# Mutating an antibody Fv against a cyclophilin-like protein

The target is a cyclophilin TM1367-like domain-containing protein from the TACK group: MKRLRVYTKATGFVEIELLYDRNPKTVNAVLRVLPIESMALRWGDEVYFEVPVYIEKENAQEIVEKGDVAYWDTGHCICIFFGPTPATMRDEIRAAEPVNVFGRVIGDPEVFRRVRSGDKIRLELVRS

The starting antibody Fv is: VH: QVQLVQSGGGLVKPGGSLRLSCAASGFIFRYNYFSWIRQAPGKGLEWVSDILNDPDNTEYADFVKGRLTISRDNVKNSMYLHMNSLRVEDTAVYYCARSIRHFDVWGQGTLVTVSA VL: EIVMTQSPGTLSLSPGETATLSCRASQMLNGGFLAWYQQRRGQAPRLLIYGASKRKTDTPDRFRGSGSGTDFILTISRLEPEDFAVYYCQYDYLGRYTFGQGTKLEIK

Backbone model:
């Protein structure tokens, strides 16, 4: 199975498993543009970054799980969730809008708490 | 009901100090980001400062840094703008707003007049 | 630094007409972070459009946002008396916010 890894100075490499069954069009669209270099942004316990992916909502969802990696079509961003966001209303992790979840962080997603807006971020395919 | 209610403001002399307050209700305050935006009489909107969910994480417009300080109290669900060394050009209506990549909830505005 | 320049400065129209308000950026923008606000006289601003083209739930469908790159447009069809106000575009660049200088839409 293919894996991605994301790199920032603050976190080092963090691997991401792909969730082909949830949003297969989104997975394929992301794979076609790797590697991606971008700038990270924080939004509560979410890190997101602009990507050259231009697809619409697929099987999008507003409530996500800790460690979910998703695509946000309005901003053309990949989002990594690790806790409450400004959109959170209760004991939940909530995106600002429904997002296409296409991956899951392998390991402890709390490491993304170290990321600050403006940090360089790189997403790439893991080669076996 | 989501709302931001402002208080404070008034007339001060140049060099004076003032604290503006903004109280929130209807949403989870501690998860949210907030800004101050000002509008001088007859002029447009000007972003002043932003504070993230972490009270130590603040940003300021270049013209403001050092004189105006944003803060928040997550227990009282309130945010503040501490204004020091005020100048006549700081005369404006000051709005607090909730920041979710844009400003979706606004306070009613508070007038600050700096005049000799 | 990003500069947002709105045009025209003032637009004089009659109810029922269509207004076209321009917002031009000094550099290429991601429209997902562009917003439009309305400010009626004596009131706080209110959000109309976010993500360049998405209407806030309470925004009438006669308001339409469009554009990309450096050029963004707010179109207001079938102007109502309450639409005569000042309009601002705004961009969020890495957590720092910039407003355009505003366009005043006034009754002819």
């Amino acid at each position: 199975m293919k894996r991605l890894r994301v790199y920032t100075k603050a976190t080092g490499f963090v691997e991401i498993e792909l969730l082909y069954d949830r949003n297969p069009k989104t997975v394929n669209a992301v794979l076609r543009v790797l590697p991606i270099e971008s700038m990270a942004l924080r939004w509560g316990d979410e890190v997101y970054f602009e990507v050259p992916v231009y697809i619409e909502k697929e099987n999008a969802q507003e409530i996500v799980e800790k460690g979910d990696v998703a695509y946000w079509d309005t901003g053309h961003c990949i989002c990594i969730f690790f806790g409450p966001t400004p959109a959170t209303m209760r004991d939940e992790i909530r995106a600002a809008e429904p997002v296409n979840v296409f991956g899951r962080v392998i390991g402890d997603p709390e490491v993304f708490r170290r990321v600050r807006s403006g940090d360089k971020i790189r997403l790439e395919l893991v080669r076996s | 009901q989501v709302q931001l209610v402002q208080s404070g403001g008034g007339l001060v002399k140049p060099g004076g100090s003032l604290r503006l307050s903004c109280a929130a209700s209807g949403f989870i305050f501690r998860y949210n980001y907030f800004s101050w935006i000002r509008q001088a009489p007859g002029k447009g909107l000007e972003w002043v400062s932003d504070i993230l969910n972490d009270p130590d994480n603040t940003e300021y417009a270049d013209f403001v840094k050092g004189r105006l300080t944003i803060s928040r109290d997550n227990v009282k669900n309130s945010m503040y703008l501490h204004m020091n060394s005020l100048r006549v050009e700081d005369t404006a209506v000051y709005y607090c707003a909730r920041s979710i990549r844009h400003f979706d909830v606004w306070g009613q505005g508070t007038l600050v007049t700096v005049s000799a | 630094e990003i500069v947002m320049t709105q045009s025209p400065g003032t637009l004089s129209l009659s109810p029922g007409e269509t207004a076209t308000l321009s917002c031009r950026a000094s550099q290429m923008l991601n429209g997902g972070f562009l917003a439009w606000y309305q400010q009626r006289r004596g009131q706080a601003p209110r959000l109309l459009i976010y993500g360049a083209s998405k209407r806030k739930t309470d925004t009438p469908d006669r308001f339409r946002g469009s554009g990309s790159g450096t050029d963004f447009i707010l179109t207001i069809s079938r102007l109502e008396p309450e639409d005569f106000a000042v309009y601002y575009c705004q961009y969020d660049y890495l957590g720092r916010y910039t407003f355009g200088q505003g366009t005043k839409l006034e009754i002819k």

Numbering is sequential along each chain. Antibody residues are always marked heavy or light; all others belong to the target.

The site has an aromatic patch, Trp43, Tyr48 and Trp72, with acidic Glu46, Glu50 and Glu97 nearby. The heavy chain reaches this patch and the loops around Gly44 and Pro86, while the light chain covers the side toward Thr74. All structures and outcomes here are computed, not measured in an assay. Each variant is built on, and compared with, the baseline: the best design so far.

## Heavy R101Y / light K54N

Q: Would this variant bind the target more weakly than the baseline, or more strongly?

A: Far more weakly, the prediction says. In CDR-H3, heavy Arg101 lies against the aromatic patch, hydrogen-bonds to Tyr48 and forms a salt bridge with Glu46. In CDR-L2, light Lys54 touches Thr74 and pairs with Glu97, although it sits near the like-charged Lys57. The variant cannot be placed reliably, so its contacts are unknown. Removing positive charges that face glutamates is a plausible cause.

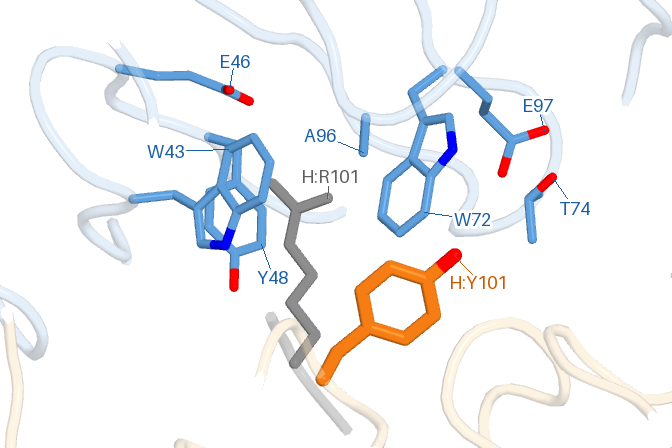
Heavy R101Y near Trp43, Glu46, Tyr48 and Trp72, with the old side chain gray, the new one orange and target residues blue. These views use one predicted model apiece and draw its polar contacts as dashes; the text goes by what most predictions agree on, which may be fewer bonds.

## Heavy N57D/R101N

Q: What consequence does heavy N57D/R101N have for binding?

A: Predicted binding becomes much weaker. Heavy Asn101 keeps a hydrogen bond to Tyr48, but this short, neutral side chain loses the aromatic packing and the Glu46 salt bridge. Heavy position 57, in CDR-H2, only grazes Arg116 before and after, so the lost arginine is the likelier cause.

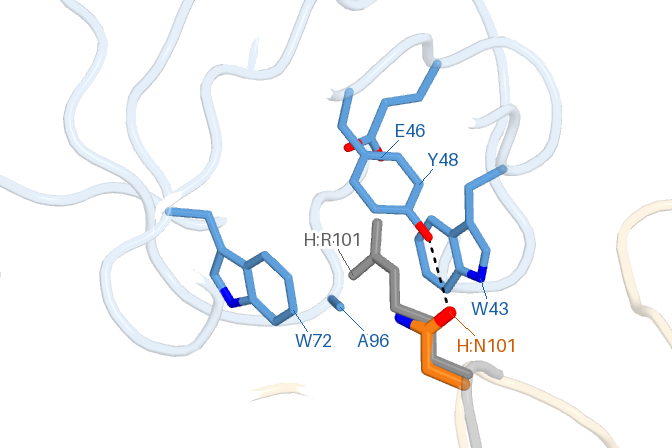
Heavy R101N with Trp43, Glu46, Tyr48 and Trp72.

## Heavy R101F / light L94V

Q: Any binding benefit from this pair?

A: None. It's a predicted liability. Heavy Phe101 still rests against the aromatic patch but lacks the polar bonds to Glu46 and Tyr48. In CDR-L3, light Val94 keeps the leucine's contact with Leu41 and adds Met39. The drop is milder than the earlier ones, suggesting that packing supplies part of what arginine offers.

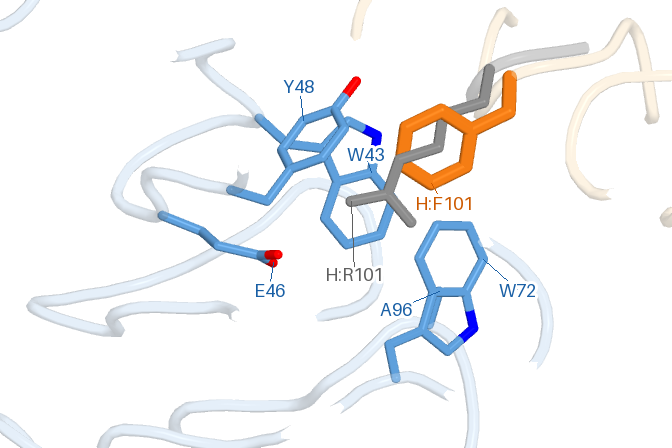
Heavy R101F beside Trp43, Glu46, Tyr48 and Trp72.

## Light N30K/K54Q

Q: Is light N30K/K54Q an upgrade over the baseline?

A: No, it's a large predicted downgrade. In CDR-L1, light Asn30 hydrogen-bonds to Glu50 and the Gly75 backbone. A lysine there could in principle pair with Glu50, while neutral light Gln54 cannot keep a salt bridge to Glu97. No dependable complex emerges, leaving each mutation's share unclear.

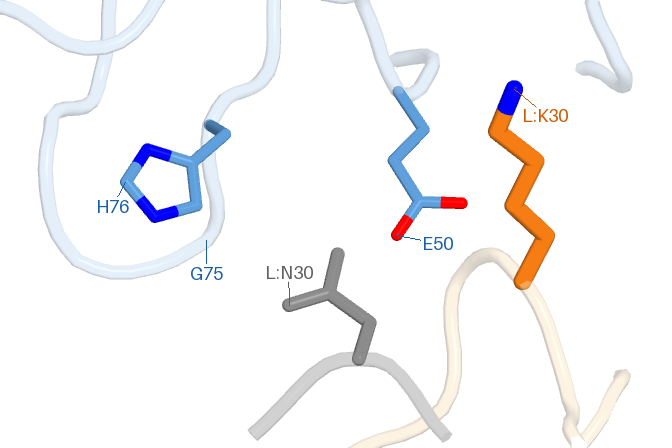
Light N30K, overlaid on the baseline's pose, with Glu50, Gly75 and His76.

## Heavy N57D / light G32A

Q: How does this variant fare against the target, compared with the baseline?

A: It is predicted to fare better. Heavy Asp57 turns a glancing contact with Arg116 into a salt bridge. In CDR-L1, light Gly32 only skims Trp72, Thr74 and Gly75, whereas alanine, with its added methyl group, settles against Trp72 and Thr74. Either change could explain the gain, and both enter the baseline.

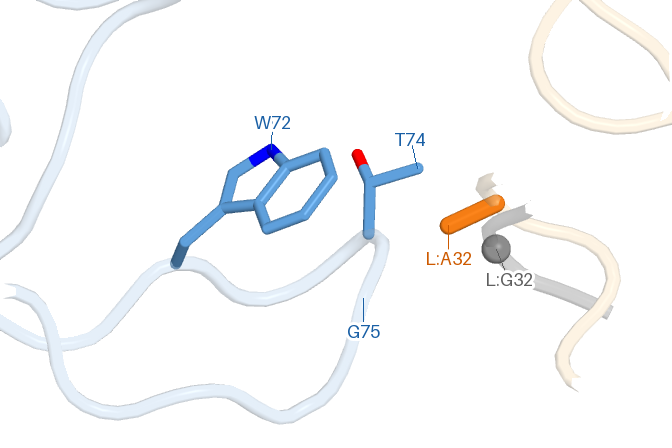
Light G32A with Trp72, Thr74 and Gly75.

## Heavy N32Q/I100T

Q: Is heavy N32Q/I100T a gain-of-affinity change?

A: No, predicted affinity is about the same. In CDR-H1, heavy Gln32 stays against Pro86 and adds a hydrogen bond to its backbone. In CDR-H3, heavy Ile100 leans on Trp43, but the smaller threonine merely brushes Trp43 and Pro86. Elsewhere, light Leu94 reaches Met39 and heavy Arg101 loses its Glu46 salt bridge. Gains and losses may cancel, and neither mutation is kept.

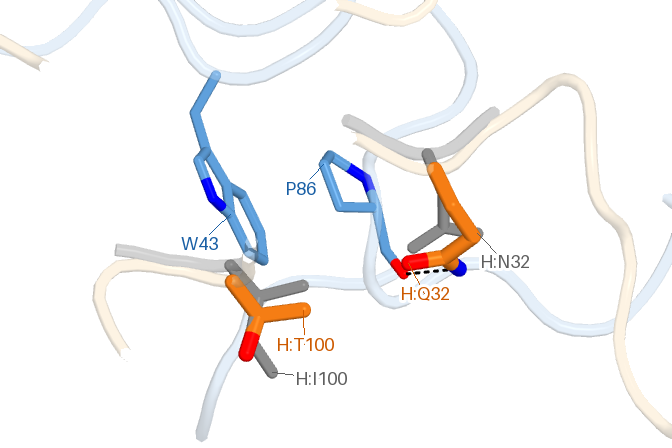
Heavy N32Q/I100T with Trp43 and Pro86.

## Heavy I28L/R101I / light L94Y

Q: Would this variant bind more weakly than the baseline, or more strongly?

A: Much more weakly, as modelled. Heavy Leu28, in CDR-H1, preserves the Met89 contact, and light Tyr94 touches Met39 as well as Leu41. Heavy Ile101, however, trades all the arginine's interactions for contact with Ala96. That probably dominates, despite a new hydrogen bond from the heavy Ile100 backbone to Trp43.

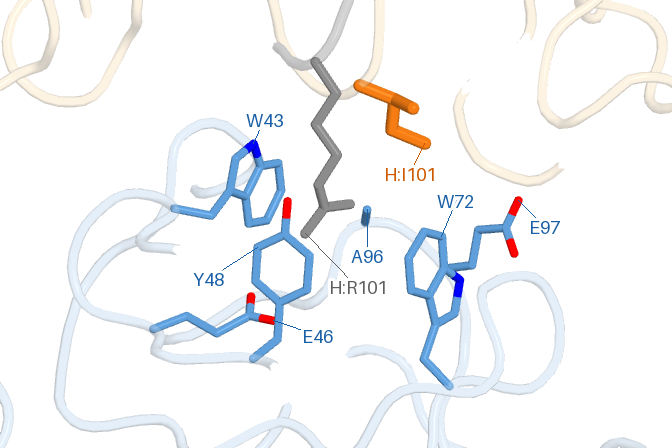
Heavy R101I with Trp43, Glu46, Tyr48, Trp72 and Ala96.

## Heavy I28W/N32L

Q: What does heavy I28W/N32L do to binding?

A: Computed binding becomes far weaker. Heavy Trp28 keeps the Met89 contact, hydrogen-bonds to that residue's backbone and reaches Arg90. Heavy Leu32 nearly loses touch with Pro86, and light Lys54 leaves Thr74. The Pro86 loop may prefer an amide partner, but these contacts do not fully explain so large a drop.

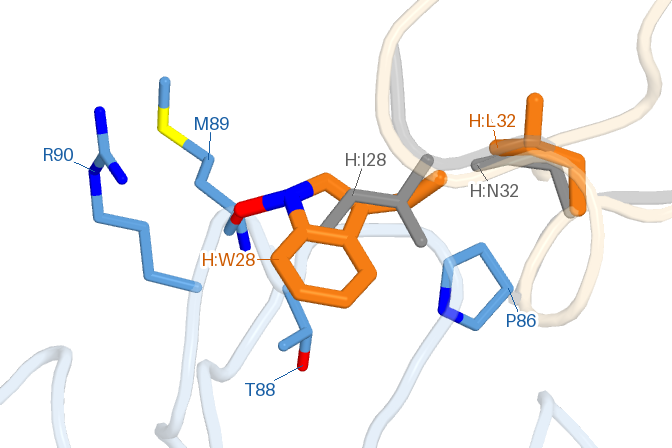
Heavy I28W/N32L with Pro86, Thr88, Met89 and Arg90.

## Heavy N32L/D57Y/R101V

Q: Any binding benefit from these mutations?

A: None. Together they are a severe predicted liability. They replace the amide beside Pro86, the acid paired with Arg116 and the arginine on the aromatic patch. No trustworthy binding arrangement is found, plausibly because several polar anchors disappear at once.

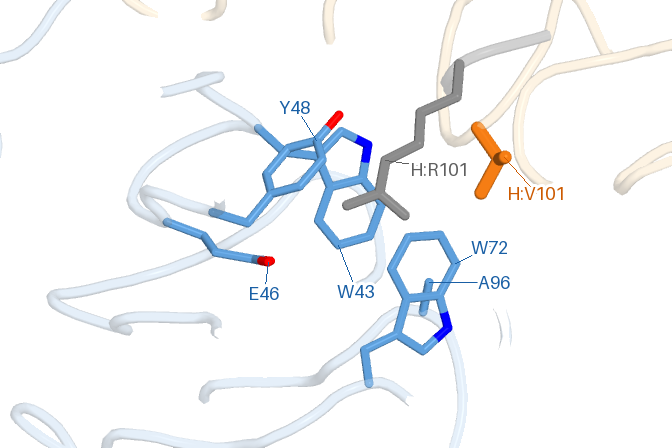
Heavy R101V near Trp43, Glu46, Tyr48 and Trp72.

## Heavy S99N/I100T

Q: Is heavy S99N/I100T an upgrade for binding?

A: No, it's predicted to be a sideways move. Heavy position 99, in CDR-H3, makes no lasting target contact with either side chain. Heavy Thr100 exchanges packing against Trp43 for a hydrogen bond from its own backbone. Heavy Tyr33 gains a bond to the Trp43 backbone and heavy Asn53 engages Gly44 and Asp45, while light Lys54 leaves Thr74. The added contacts bring no clear gain, and the baseline stands.

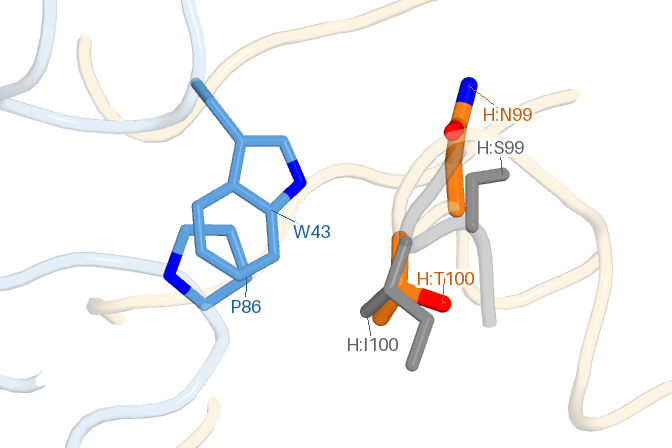
Heavy S99N/I100T with Trp43 and Pro86.

## Heavy F34L/R101K / light N30R

Q: How does this variant compare with the baseline?

A: It fares far worse in the prediction. Heavy Lys101 keeps the charge and aromatic packing but loses the bonds to Glu46 and Tyr48. Light Arg30 retains the Gly75 bond and now forms a salt bridge with Glu50, and light Leu94 gains Met39. Arginine's flat, hydrogen-bonding tip may be what matters at heavy 101. However, heavy F34L, which has no stable target contact before or after, could also disturb CDR-H1 from within.

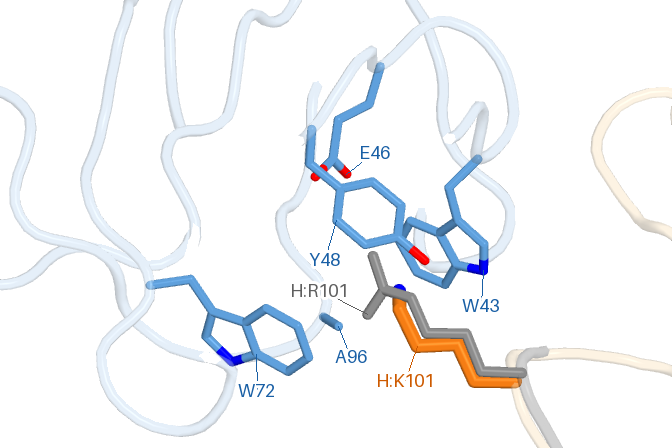
Heavy R101K with Trp43, Glu46, Tyr48 and Trp72.

## Heavy R101Y / light N30Y

Q: Does this pair bring a gain of affinity?

A: No, it sharply reduces predicted affinity. Bulky, neutral rings replace heavy Arg101 and light Asn30, the partners of Glu46 and Glu50. They may fit these acidic spots poorly, but the modelled complex is too uncertain to show how.

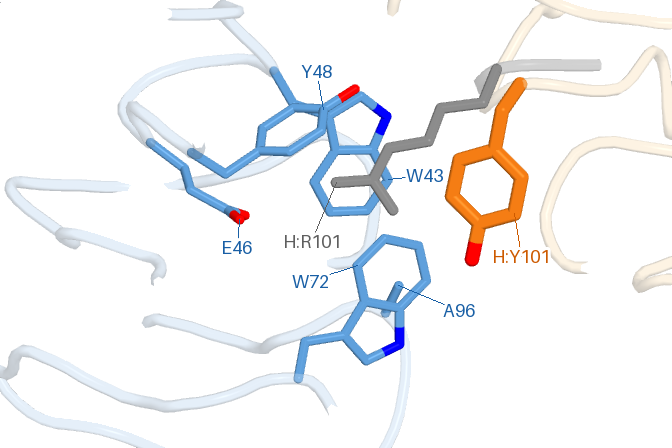
Heavy R101Y beside Trp43, Glu46, Tyr48 and Trp72.

## Heavy Y31T / light K54N

Q: Would this variant bind more weakly or more strongly?

A: It is expected to bind far more weakly. In CDR-H1, heavy Tyr31 lies across Pro84 and Thr88, a span threonine probably cannot cover. Light Asn54 lacks the charge that pairs with Glu97. Either loss could matter, and there is no reliable pose to inspect.

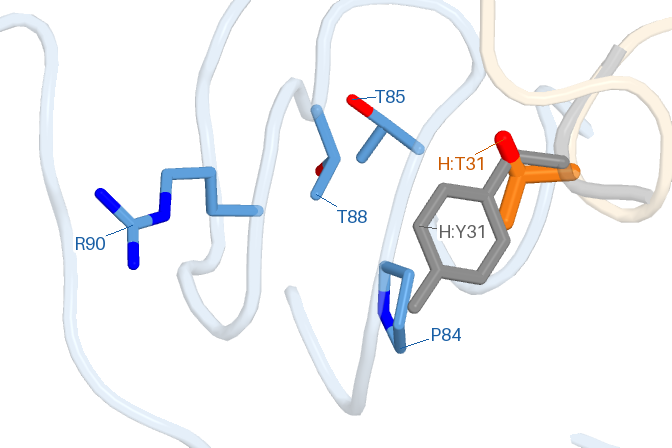
Heavy Y31T with Pro84, Thr85, Thr88 and Arg90.

## Heavy N32Q/Y33Q/I100T

Q: What consequence do these mutations have for binding?

A: Predicted binding becomes much stronger, and all three join the baseline. In CDR-H1, heavy Gln33 keeps the hydrogen bond to the Gly44 backbone but gives up the tyrosine's packing against Trp43 and Gly44. Heavy Gln32 bonds to the Pro86 backbone, and heavy Thr100 only grazes Trp43 and Pro86. In CDR-H2, heavy Leu52 now meets Arg42, and heavy Asn53 engages Gly44 and Asp45. Light Asn30 loses its Glu50 hydrogen bond, and light Lys54 its Thr74 contact.

Heavy N32Q/I100T was neutral on the same baseline, so heavy Y33Q makes the difference, at least in their company. Perhaps removing the ring lets CDR-H2 settle closer.

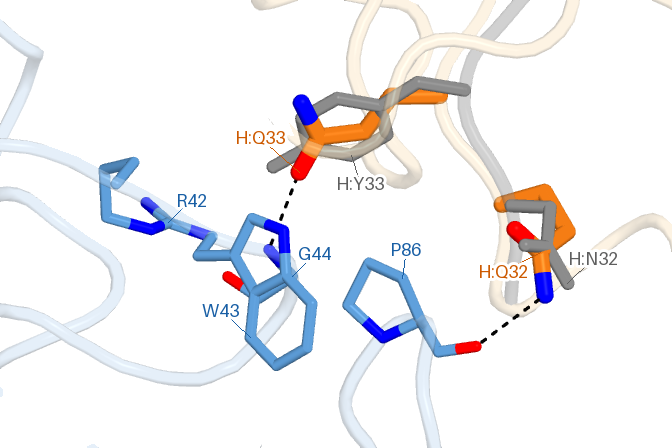
Heavy N32Q/Y33Q with Arg42, Trp43, Gly44 and Pro86.

## Heavy L52Y/D57F

Q: Any binding benefit from heavy L52Y/D57F?

A: No predicted benefit, no harm. Heavy Tyr52 keeps the Arg42 contact, reaches Arg116 and hydrogen-bonds to the Ser117 backbone. Heavy Phe57 gives up salt bridges with Arg42 and Arg116 and lies against Arg114 and Arg116. Heavy Glu59 now pairs with Arg116, and light Phe33 touches Leu41. These gains seem to offset the lost acid, and the mutations are not kept.

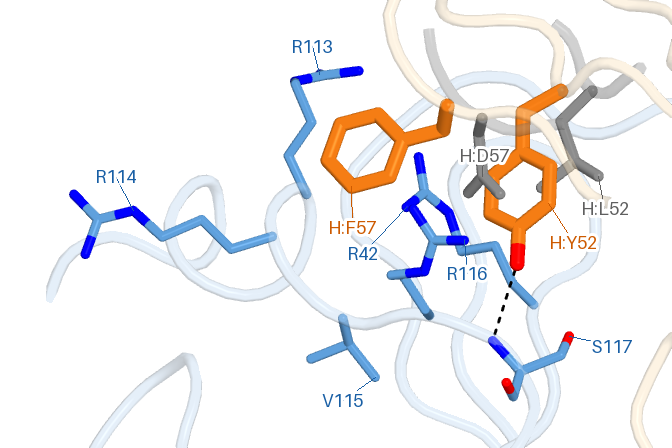
Heavy L52Y/D57F with Arg42, Arg114, Arg116 and Ser117.

## The best design and what the target favors

The best design carries heavy N32Q/Y33Q/N57D/I100T and light G32A. Its interface is confidently modelled, and it is predicted to bind far better than the starting Fv.

Its sequence is: VH: QVQLVQSGGGLVKPGGSLRLSCAASGFIFRYQQFSWIRQAPGKGLEWVSDILNDPDDTEYADFVKGRLTISRDNVKNSMYLHMNSLRVEDTAVYYCARSTRHFDVWGQGTLVTVSA VL: EIVMTQSPGTLSLSPGETATLSCRASQMLNGAFLAWYQQRRGQAPRLLIYGASKRKTDTPDRFRGSGSGTDFILTISRLEPEDFAVYYCQYDYLGRYTFGQGTKLEIK

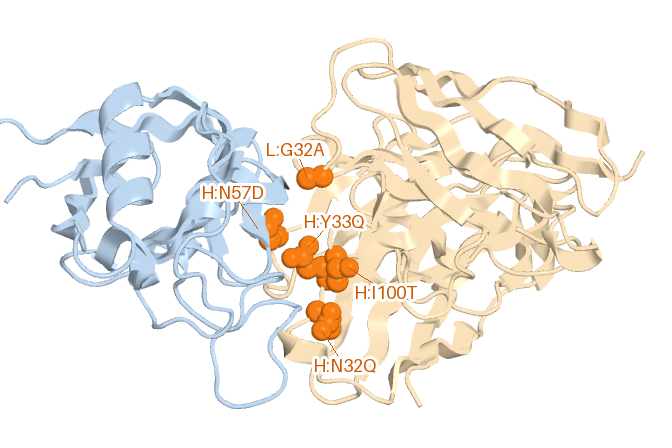
The whole final complex, with the target pale blue, the antibody pale orange and side chains that differ from the start as orange spheres.

The predictions favor arginine at heavy 101, lying against Trp43, Tyr48 and Trp72 and hydrogen-bonding to Tyr48. Its Glu46 salt bridge seems dispensable, since the best design lacks it. Light Ala32 and light Phe33 add nonpolar packing on the same patch.

Around it, they favor glutamines at heavy 32 and 33 to bond with the backbone at Pro86 and Gly44. The best design also keeps heavy Ile28 and heavy Tyr31 against the Pro86 loop, light Asn30 by Gly75, light Lys54 opposite Glu97, and light Leu94 on Met39 and Leu41. Facing Arg42 and Arg116, heavy 52 and 57 do about equally well as leucine and aspartate or as an aromatic pair.

The predictions argue against replacing heavy Arg101, even with lysine. They also disfavor neutralizing light Lys54, enlarging light Asn30, shrinking heavy Tyr31 and putting leucine at heavy 32. Each of these changes comes only alongside other mutations, so the warning is firmest for heavy Arg101, where every replacement accompanies weaker predicted binding.